Designing a minibinder for the Replication-relaxation protein

Let's begin with an arginine. It sits on a strand of our target, the Replication-relaxation protein from Mycobacteriales, and puts a positive charge beside a leucine on a surface rich in acidic side chains.

Here is the target: MAEHKFLTIGQIEVLHFENAPGSRSRAARRACARLRRLGVLGGLTRSVGGTSGGSGGLIHYVDEVGDRLLRRESERRTRRAFREPTARFLNHQLGVADAHVGLVRADRAGQLELLRCDIEPISWRTYTGIGAVRLTLKPDLYAETASPPGSEYVDAAFIEIDMGTESIPTLIRKCREYESYRRQGIEQDRSDGAFPVVIWSMAAETDAKAERRRSALHGAIAKDRRLPEDLFRIIAPEQLINITQKGTSL

And here is our starting binder, 89 residues long: MSDEDFEEIRRGLPEVTPAVEEVLQKAVRYVRNYLKDYSEHGLMNPKIREQIVQRVRRIAARGDISEEEKERIVSLFEEVIDREFAKAA

A model of the two together, with the target as the first chain:
Amino acid sequence: MAEHKFLTIGQIEVLHFENAPGSRSRAARRACARLRRLGVLGGLTRSVGGTSGGSGGLIHYVDEVGDRLLRRESERRTRRAFREPTARFLNHQLGVADAHVGLVRADRAGQLELLRCDIEPISWRTYTGIGAVRLTLKPDLYAETASPPGSEYVDAAFIEIDMGTESIPTLIRKCREYESYRRQGIEQDRSDGAFPVVIWSMAAETDAKAERRRSALHGAIAKDRRLPEDLFRIIAPEQLINITQKGTSL
Amino acid sequence: MSDEDFEEIRRGLPEVTPAVEEVLQKAVRYVRNYLKDYSEHGLMNPKIREQIVQRVRRIAARGDISEEEKERIVSLFEEVIDREFAKAA
């Protein structure tokens, strides 16, 4: 919960409870219900056109008591009132959580070994750009995996989650930030000399829109003389585990 | 982890060949960056400790060095990592 801002009960179960597959955990439901009664967690219904049937349909977040508990180790004294997030922000955050859950599930299933999975702010990278300007690259996730499990070779990836709301020029600017960071050599020095591949996991309101967006980004990268095409992978969300198993390091 | 910790690791090895030095440099860079990444957010827990050790093990495993050297390097880094986690407690 503290790493992710918003989670469904199913995501909480995977990330925080190692229960039997195929059913919702009574332990997870009772723990979340208790934390909600204490004001540690809040709940949002996942709305439009649907109904929430009990706690299973809730999107959980850290509420005022939980925020105060987490802030005790900071010097910040002022509480911030909860404001309901936009659907755009919420959908993106749940998409990040889905990618994390997918990697955790693949690890548990023996499809790969998940050695590290960071989300913001730990996934971020600060570097010096042209003109000595301090810049921050902000990947949605950073993951290190071994495939098959036990392999001596570790693959690394930065993962960007697109839910179909950003312009293609905006995505290309992020791609240029990755290339600029790659040329610094800093990330290569953090590990075994390889730069992580950049995975764009792209979904949208419809499969057809998502496919058009993936094709558009692919074409825009291919046309940009500043971008090495082999740095990027453009996928549908369901392809994440397969691309990871094939080795993603450059 | 300090430069003194790194010198302690070097002293714990009977010989530091160029191949061993390469492994040590990669491992120390990874450990320093990992500790920095997680200590700033108060996330120094047993799961994170295990993740760092497992990564050091894989860095050593890829080195052009003996199995004895691999095991010794991992043991020496593990000792330093445990001290770092004890300081964070």

That arginine is the target's Arg116. The binder's second helix lies against it and reaches target Asp118, Ile122, Glu144 and Arg190, while the third helix covers target Glu113, Leu115 and Val154. All structures and binding changes here are computed, not measured. Each mutant is made from the best binder so far, which we'll call the incumbent. Substituted residues are always the binder's, and the partners they touch are the target's.

1. We start in helix 2 with D37Y, replacing an aspartate that forms salt bridges with Arg116 and Arg190. Applied to this binder, it is predicted to be highly detrimental to binding. The mutant cannot be placed reliably, plausibly because a bulky, neutral ring cannot balance those arginines.

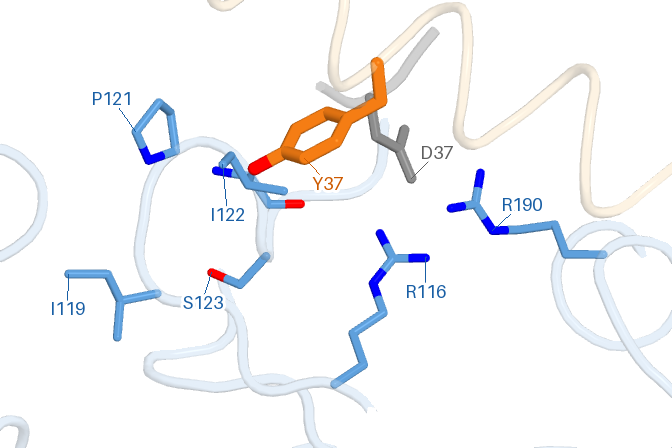
D37Y overlaid on the earlier pose near Arg116 and Arg190, with the old side chain gray, the new one orange and target residues blue. Here and below, any dashes link polar atoms that lie close in one sampled model; some don't hold up in repeat predictions, and the text doesn't count them.

2. Q51R, in helix 3, replaces a glutamine that only brushes Leu115. What it does to predicted binding is leave it about as it is, so we keep the incumbent. The arginine hydrogen-bonds to the Leu114 backbone and rests against Leu114 and Leu115, but extra contacts evidently need not bring a gain.

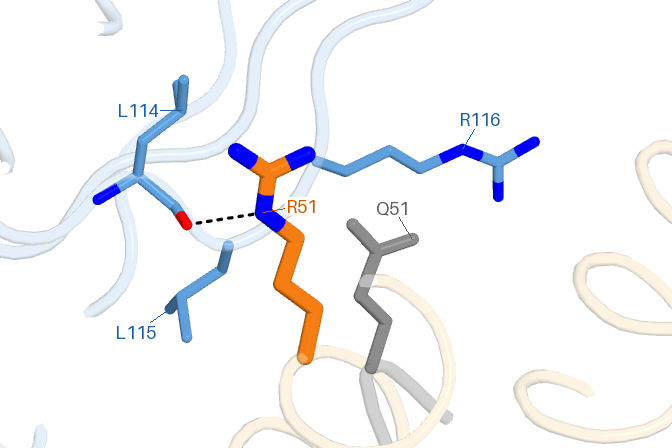
Q51R beside target Leu114, Leu115 and Arg116.

3. H41E changes a helix 2 histidine lying against Pro121 and Ile122. The computed verdict is inconsequential, and histidine stays. The glutamate gives up that packing and merely grazes Leu70, suggesting that the histidine contributes little.

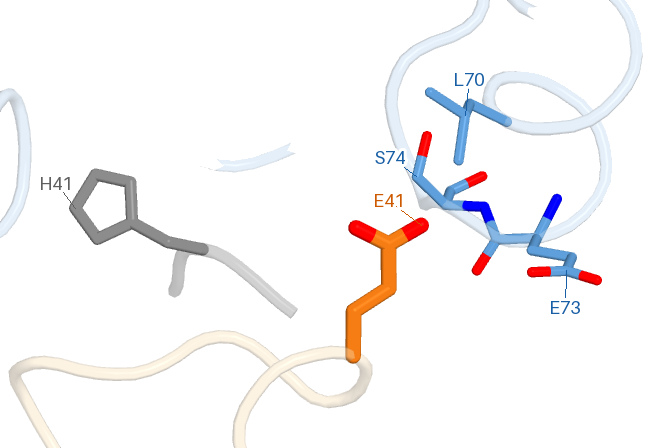
H41E near target Leu70 and Glu73, with the old binder overlaid on the new pose.

4. R55H, in helix 3, replaces an arginine that pairs with Glu144 and leans on Val154. Compared with the incumbent, it is predicted to reduce affinity. Histidine still touches both, with a hydrogen bond in place of the salt bridge. Its rigid ring may fit this spot less comfortably.

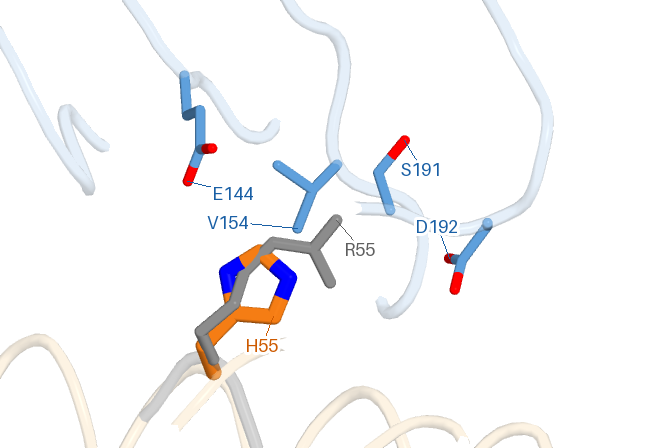
R55H beside target Glu144 and Val154.

5. Now take Y30F with R55M. Both old residues engage Glu144, helix 2's Tyr30 by a hydrogen bond and Arg55 by a salt bridge. This mutant's predicted affinity comes out behind the incumbent's. Phe30 just skims Arg190, and Met55 keeps only Val154. Losing both polar links to Glu144 may be the cost, though we cannot separate the substitutions.

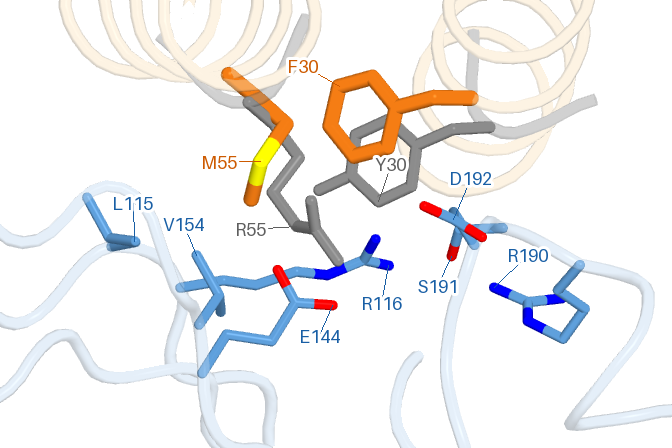
Y30F and R55M among target Glu144, Val154 and Arg190.

6. Y30N and N33E alter the tyrosine on Glu144 and a helix 2 asparagine resting against Arg190. The modeled complex suggests that the pair loosens binding. Glu33 stays against Arg190 without forming a salt bridge, while Asn30 leaves Glu144, probably being too short. Binder Tyr34 picks up a hydrogen bond to Glu144, apparently without compensating.

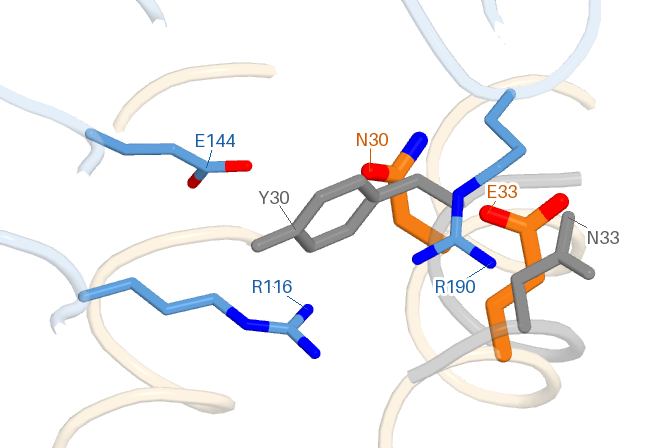
Y30N and N33E near target Arg116, Glu144 and Arg190.

7. R58E reverses a charge in helix 3, where the arginine pairs with Glu113, covers Leu115 and Val154, and hydrogen-bonds to the Ser151 backbone. It is predicted to be severely detrimental to binding. No trustworthy complex emerges, and repulsion from target Glu113 and Glu152 is a likely reason.

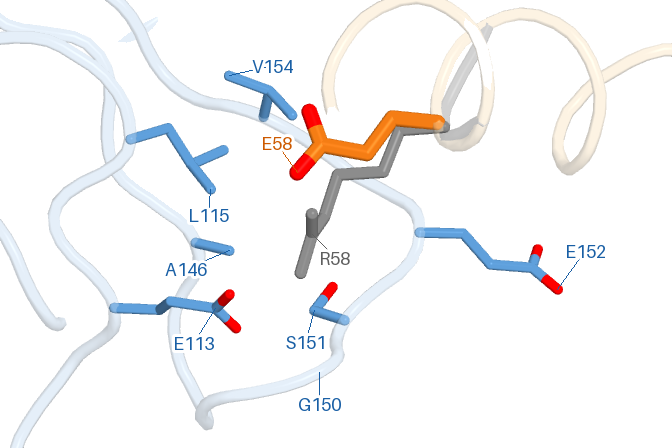
R58E overlaid on the earlier pose near target Glu113, Ser151 and Glu152.

8. R58H changes that same arginine, and R62K changes one a turn along that touches Glu152 and Tyr153 and pairs with Asp192. What they do to predicted binding is strengthen it, and both enter the incumbent. His58 hydrogen-bonds to Glu113 and keeps the Leu115, Val154 and Ser151 contacts. Lys62 keeps its packing but here lacks the salt bridge, while binder Lys26 pairs with Asp192. A compact histidine may suit position 58, but neither substitution alone can take the credit.

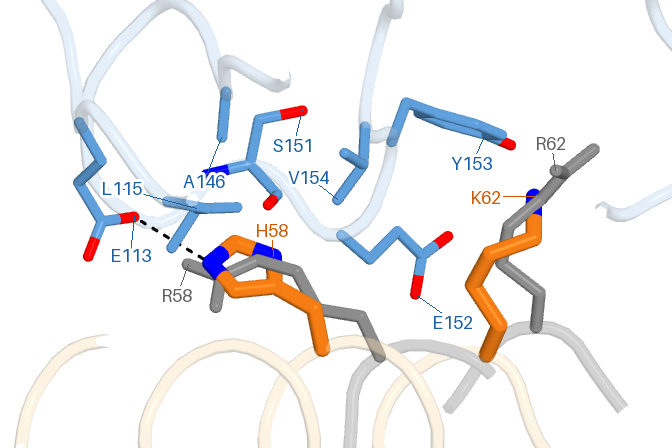
R58H and R62K with target Glu113, Leu115, Glu152 and Tyr153.

9. Y34W enlarges a helix 2 tyrosine that lies on Arg116 and hydrogen-bonds to the Leu115 backbone. Set against the incumbent, its predicted affinity comes out behind. Tryptophan keeps the packing but loses the backbone bond, and binder Asn33 loses its bonds to Arg116 and Arg190. The larger ring probably disturbs this polar network.

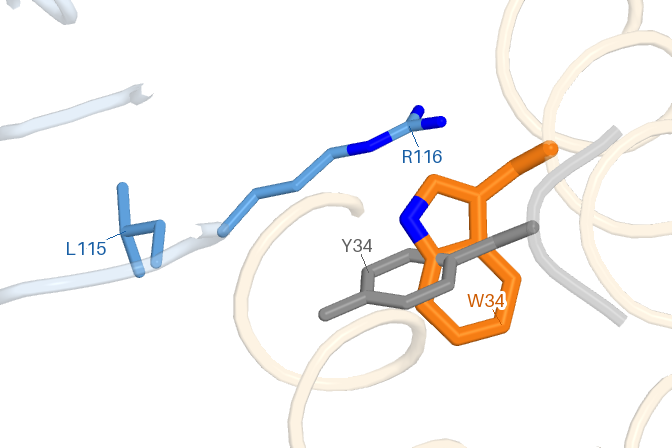
Y34W against target Leu115 and Arg116.

10. Q51N shortens a glutamine that, in the incumbent, touches Leu115 and hydrogen-bonds to the Leu114 backbone. The modeled complex suggests that this tightens binding, so we carry it forward. Asn51 retains only the Leu115 contact. The benefit may be indirect, since binder Lys47 trades an unfavorable approach to target Arg108 for a salt bridge with Asp107.

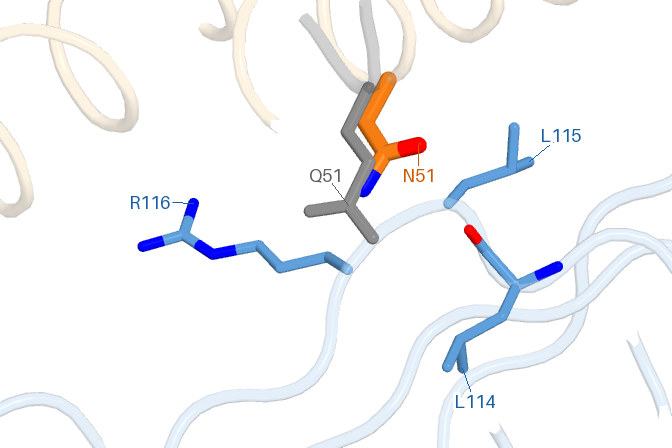
Q51N beside target Leu114 and Leu115.

11. N33K replaces the asparagine now hydrogen-bonded to Arg116 and Arg190. Applied to this binder, it is predicted to be very detrimental to binding. We get no dependable arrangement to inspect, but a lysine between two arginines would presumably be repelled.

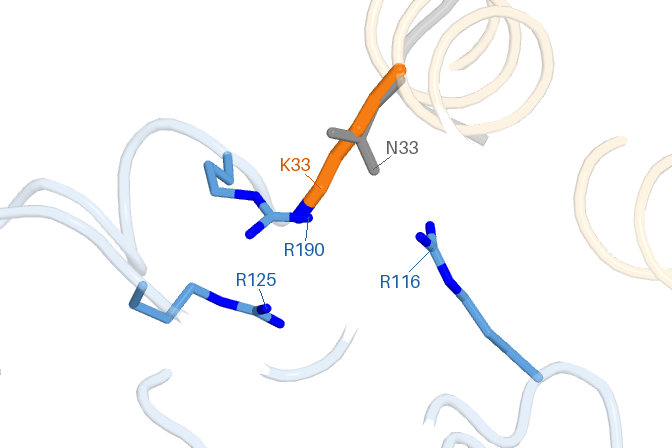
N33K overlaid on the earlier pose near target Arg116 and Arg190.

12. Y34H returns us to the tyrosine on Arg116 and the Leu115 backbone. Its effect on predicted binding is to weaken it greatly. Histidine contacts and hydrogen-bonds to Arg116, yet the backbone bond disappears, as do binder Asn33's bonds to both arginines. Tryptophan lost the same bonds, so tyrosine's reach and hydroxyl seem to matter.

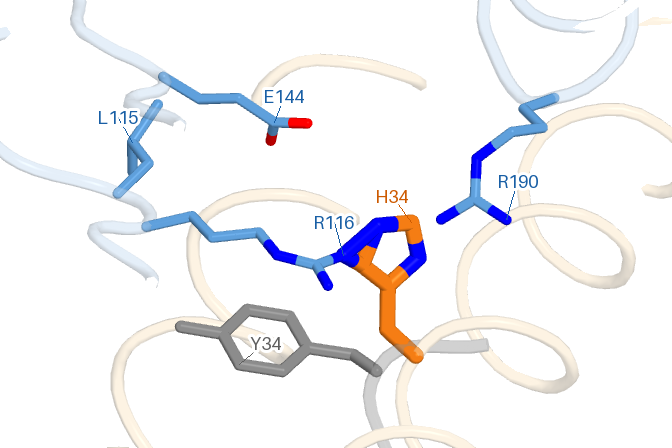
Y34H with target Leu115, Arg116 and Arg190.

13. D37Q comes with H41W. The aspartate pairs with Arg116 and touches Ile122, and the histidine sits against Pro121 and Ile122. The computed verdict is strongly detrimental, with no convincing placement on the target. Lost negative charge would fit what we saw with D37Y, although tryptophan's bulk could contribute.

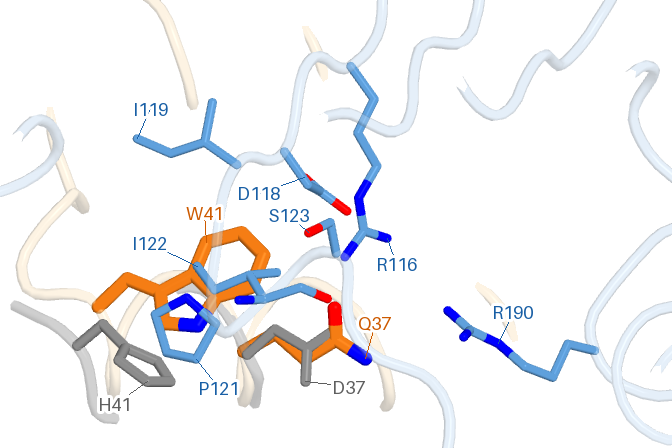
D37Q and H41W overlaid on the earlier pose near target Arg116, Pro121 and Ile122.

14. Next we have N33K with Q54R. Asn33 bonds to both arginines, while helix 3's Gln54 hydrogen-bonds to Glu113 and touches Leu115. Compared with the incumbent, the pair is predicted to reduce affinity sharply, and its interface is too uncertain to read. N33K did much the same alone, so we learn little about Arg54.

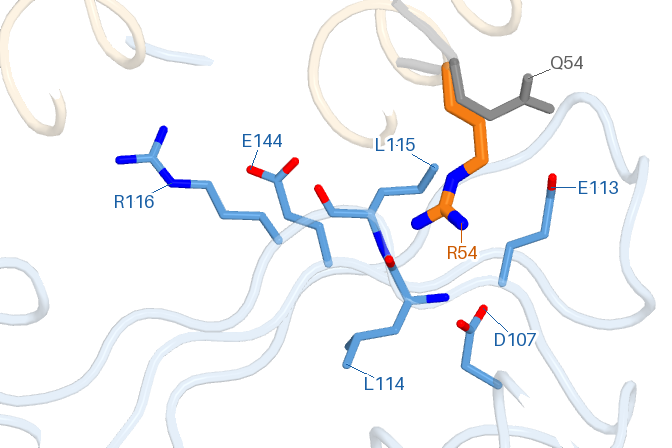
Q54R overlaid on the earlier pose near target Glu113 and Leu115.

15. Y30R and K62R replace the tyrosine bonded to Glu144 and the lysine against Glu152 and Tyr153. Predicted affinity comes out behind the incumbent's. Arg30 makes a salt bridge with Glu144 and Arg62 packs as lysine did, but binder Tyr34 and Tyr38 lose their bonds to the target backbone. Those losses may outweigh the new charge pair.

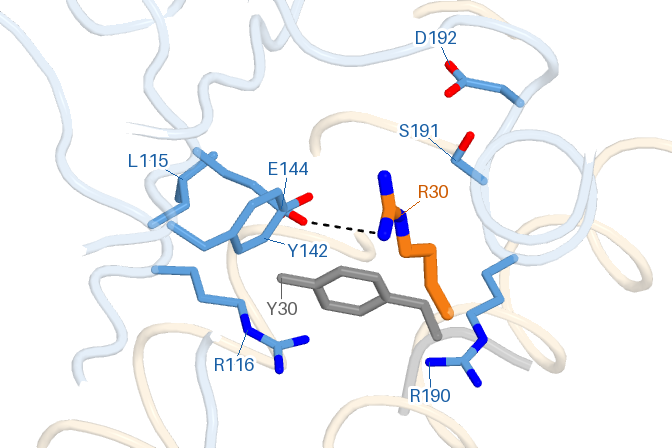
Y30R near target Glu144 and Ser191.

16. Y38F removes the hydroxyl from a helix 2 tyrosine that hydrogen-bonds to Asp118 and the Cys117 backbone and nestles against Asp118 and Ile122. The modeling suggests that this loosens binding drastically. The mutant finds no reliable docking position, which points to the hydroxyl's bonds as an anchor.

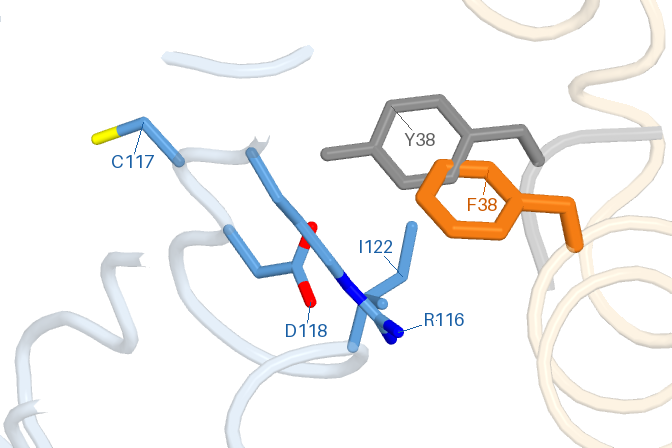
Y38F overlaid on the earlier pose near target Cys117, Asp118 and Ile122.

17. R55S puts serine where arginine pairs with Glu144 and touches Leu115 and Val154. Applied to this binder, it is predicted to be beneficial for binding, and it joins the incumbent. Serine hardly reaches Leu115 and the salt bridge is gone, so the contacts don't explain the gain. A small side chain may ease crowding, though histidine and methionine were tried in an earlier binder.

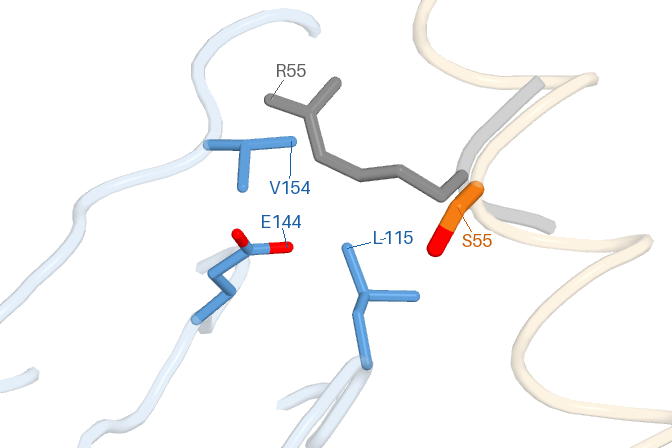
R55S near target Leu115, Glu144 and Val154.

18. K26N and Y34D change the helix 2 lysine paired with Asp192 and the tyrosine on Arg116 and the Leu115 backbone. What they do to predicted binding is weaken it severely, leaving no credible complex. Losing the tyrosine is a likely cause, given the other mutants there, but K26N is untested alone.

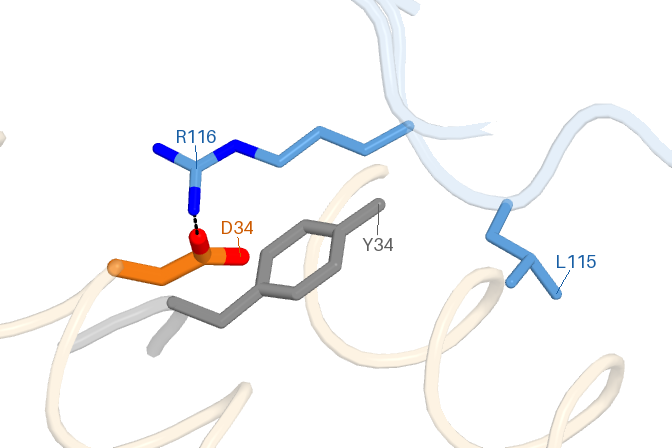
Y34D overlaid on the earlier pose near target Leu115 and Arg116.

Our best design therefore carries Q51N, R55S, R58H and R62K, and it is predicted to bind far better than the starting binder.

Here is its sequence: MSDEDFEEIRRGLPEVTPAVEEVLQKAVRYVRNYLKDYSEHGLMNPKIRENIVQSVRHIAAKGDISEEEKERIVSLFEEVIDREFAKAA

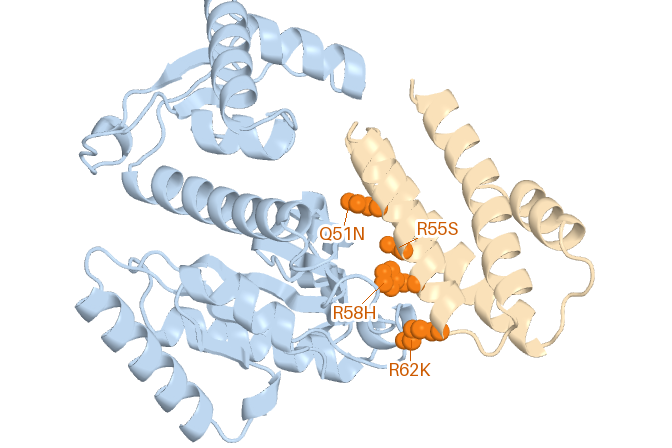
The final complex, with the target pale blue, the binder pale orange and the substituted side chains as orange spheres.

So what does this target want? On the binder's second helix, the predictions favor tyrosines at 34 and 38, whose hydroxyls reach the target's strand backbone on either side of Arg116. They favor aspartate at 37 and neutral, polar asparagine at 33 to engage that arginine. Tyrosine at 30, facing target Glu144, also looks preferable, though it was only changed in pairs. Position 41 tolerates glutamate.

On the third helix, the predictions favor shorter side chains: asparagine at 51, serine at 55 and, together with lysine at 62, a histidine at 58 that bonds to target Glu113 while covering Leu115 and Val154. In the final model, binder Lys26 and Lys62 both pair with target Asp192, and Lys47 with Asp107.

The predictions argue against a positive charge at 33, a negative one at 58, losing the acid at 37, or replacing Tyr34 or Tyr38, even with another aromatic ring.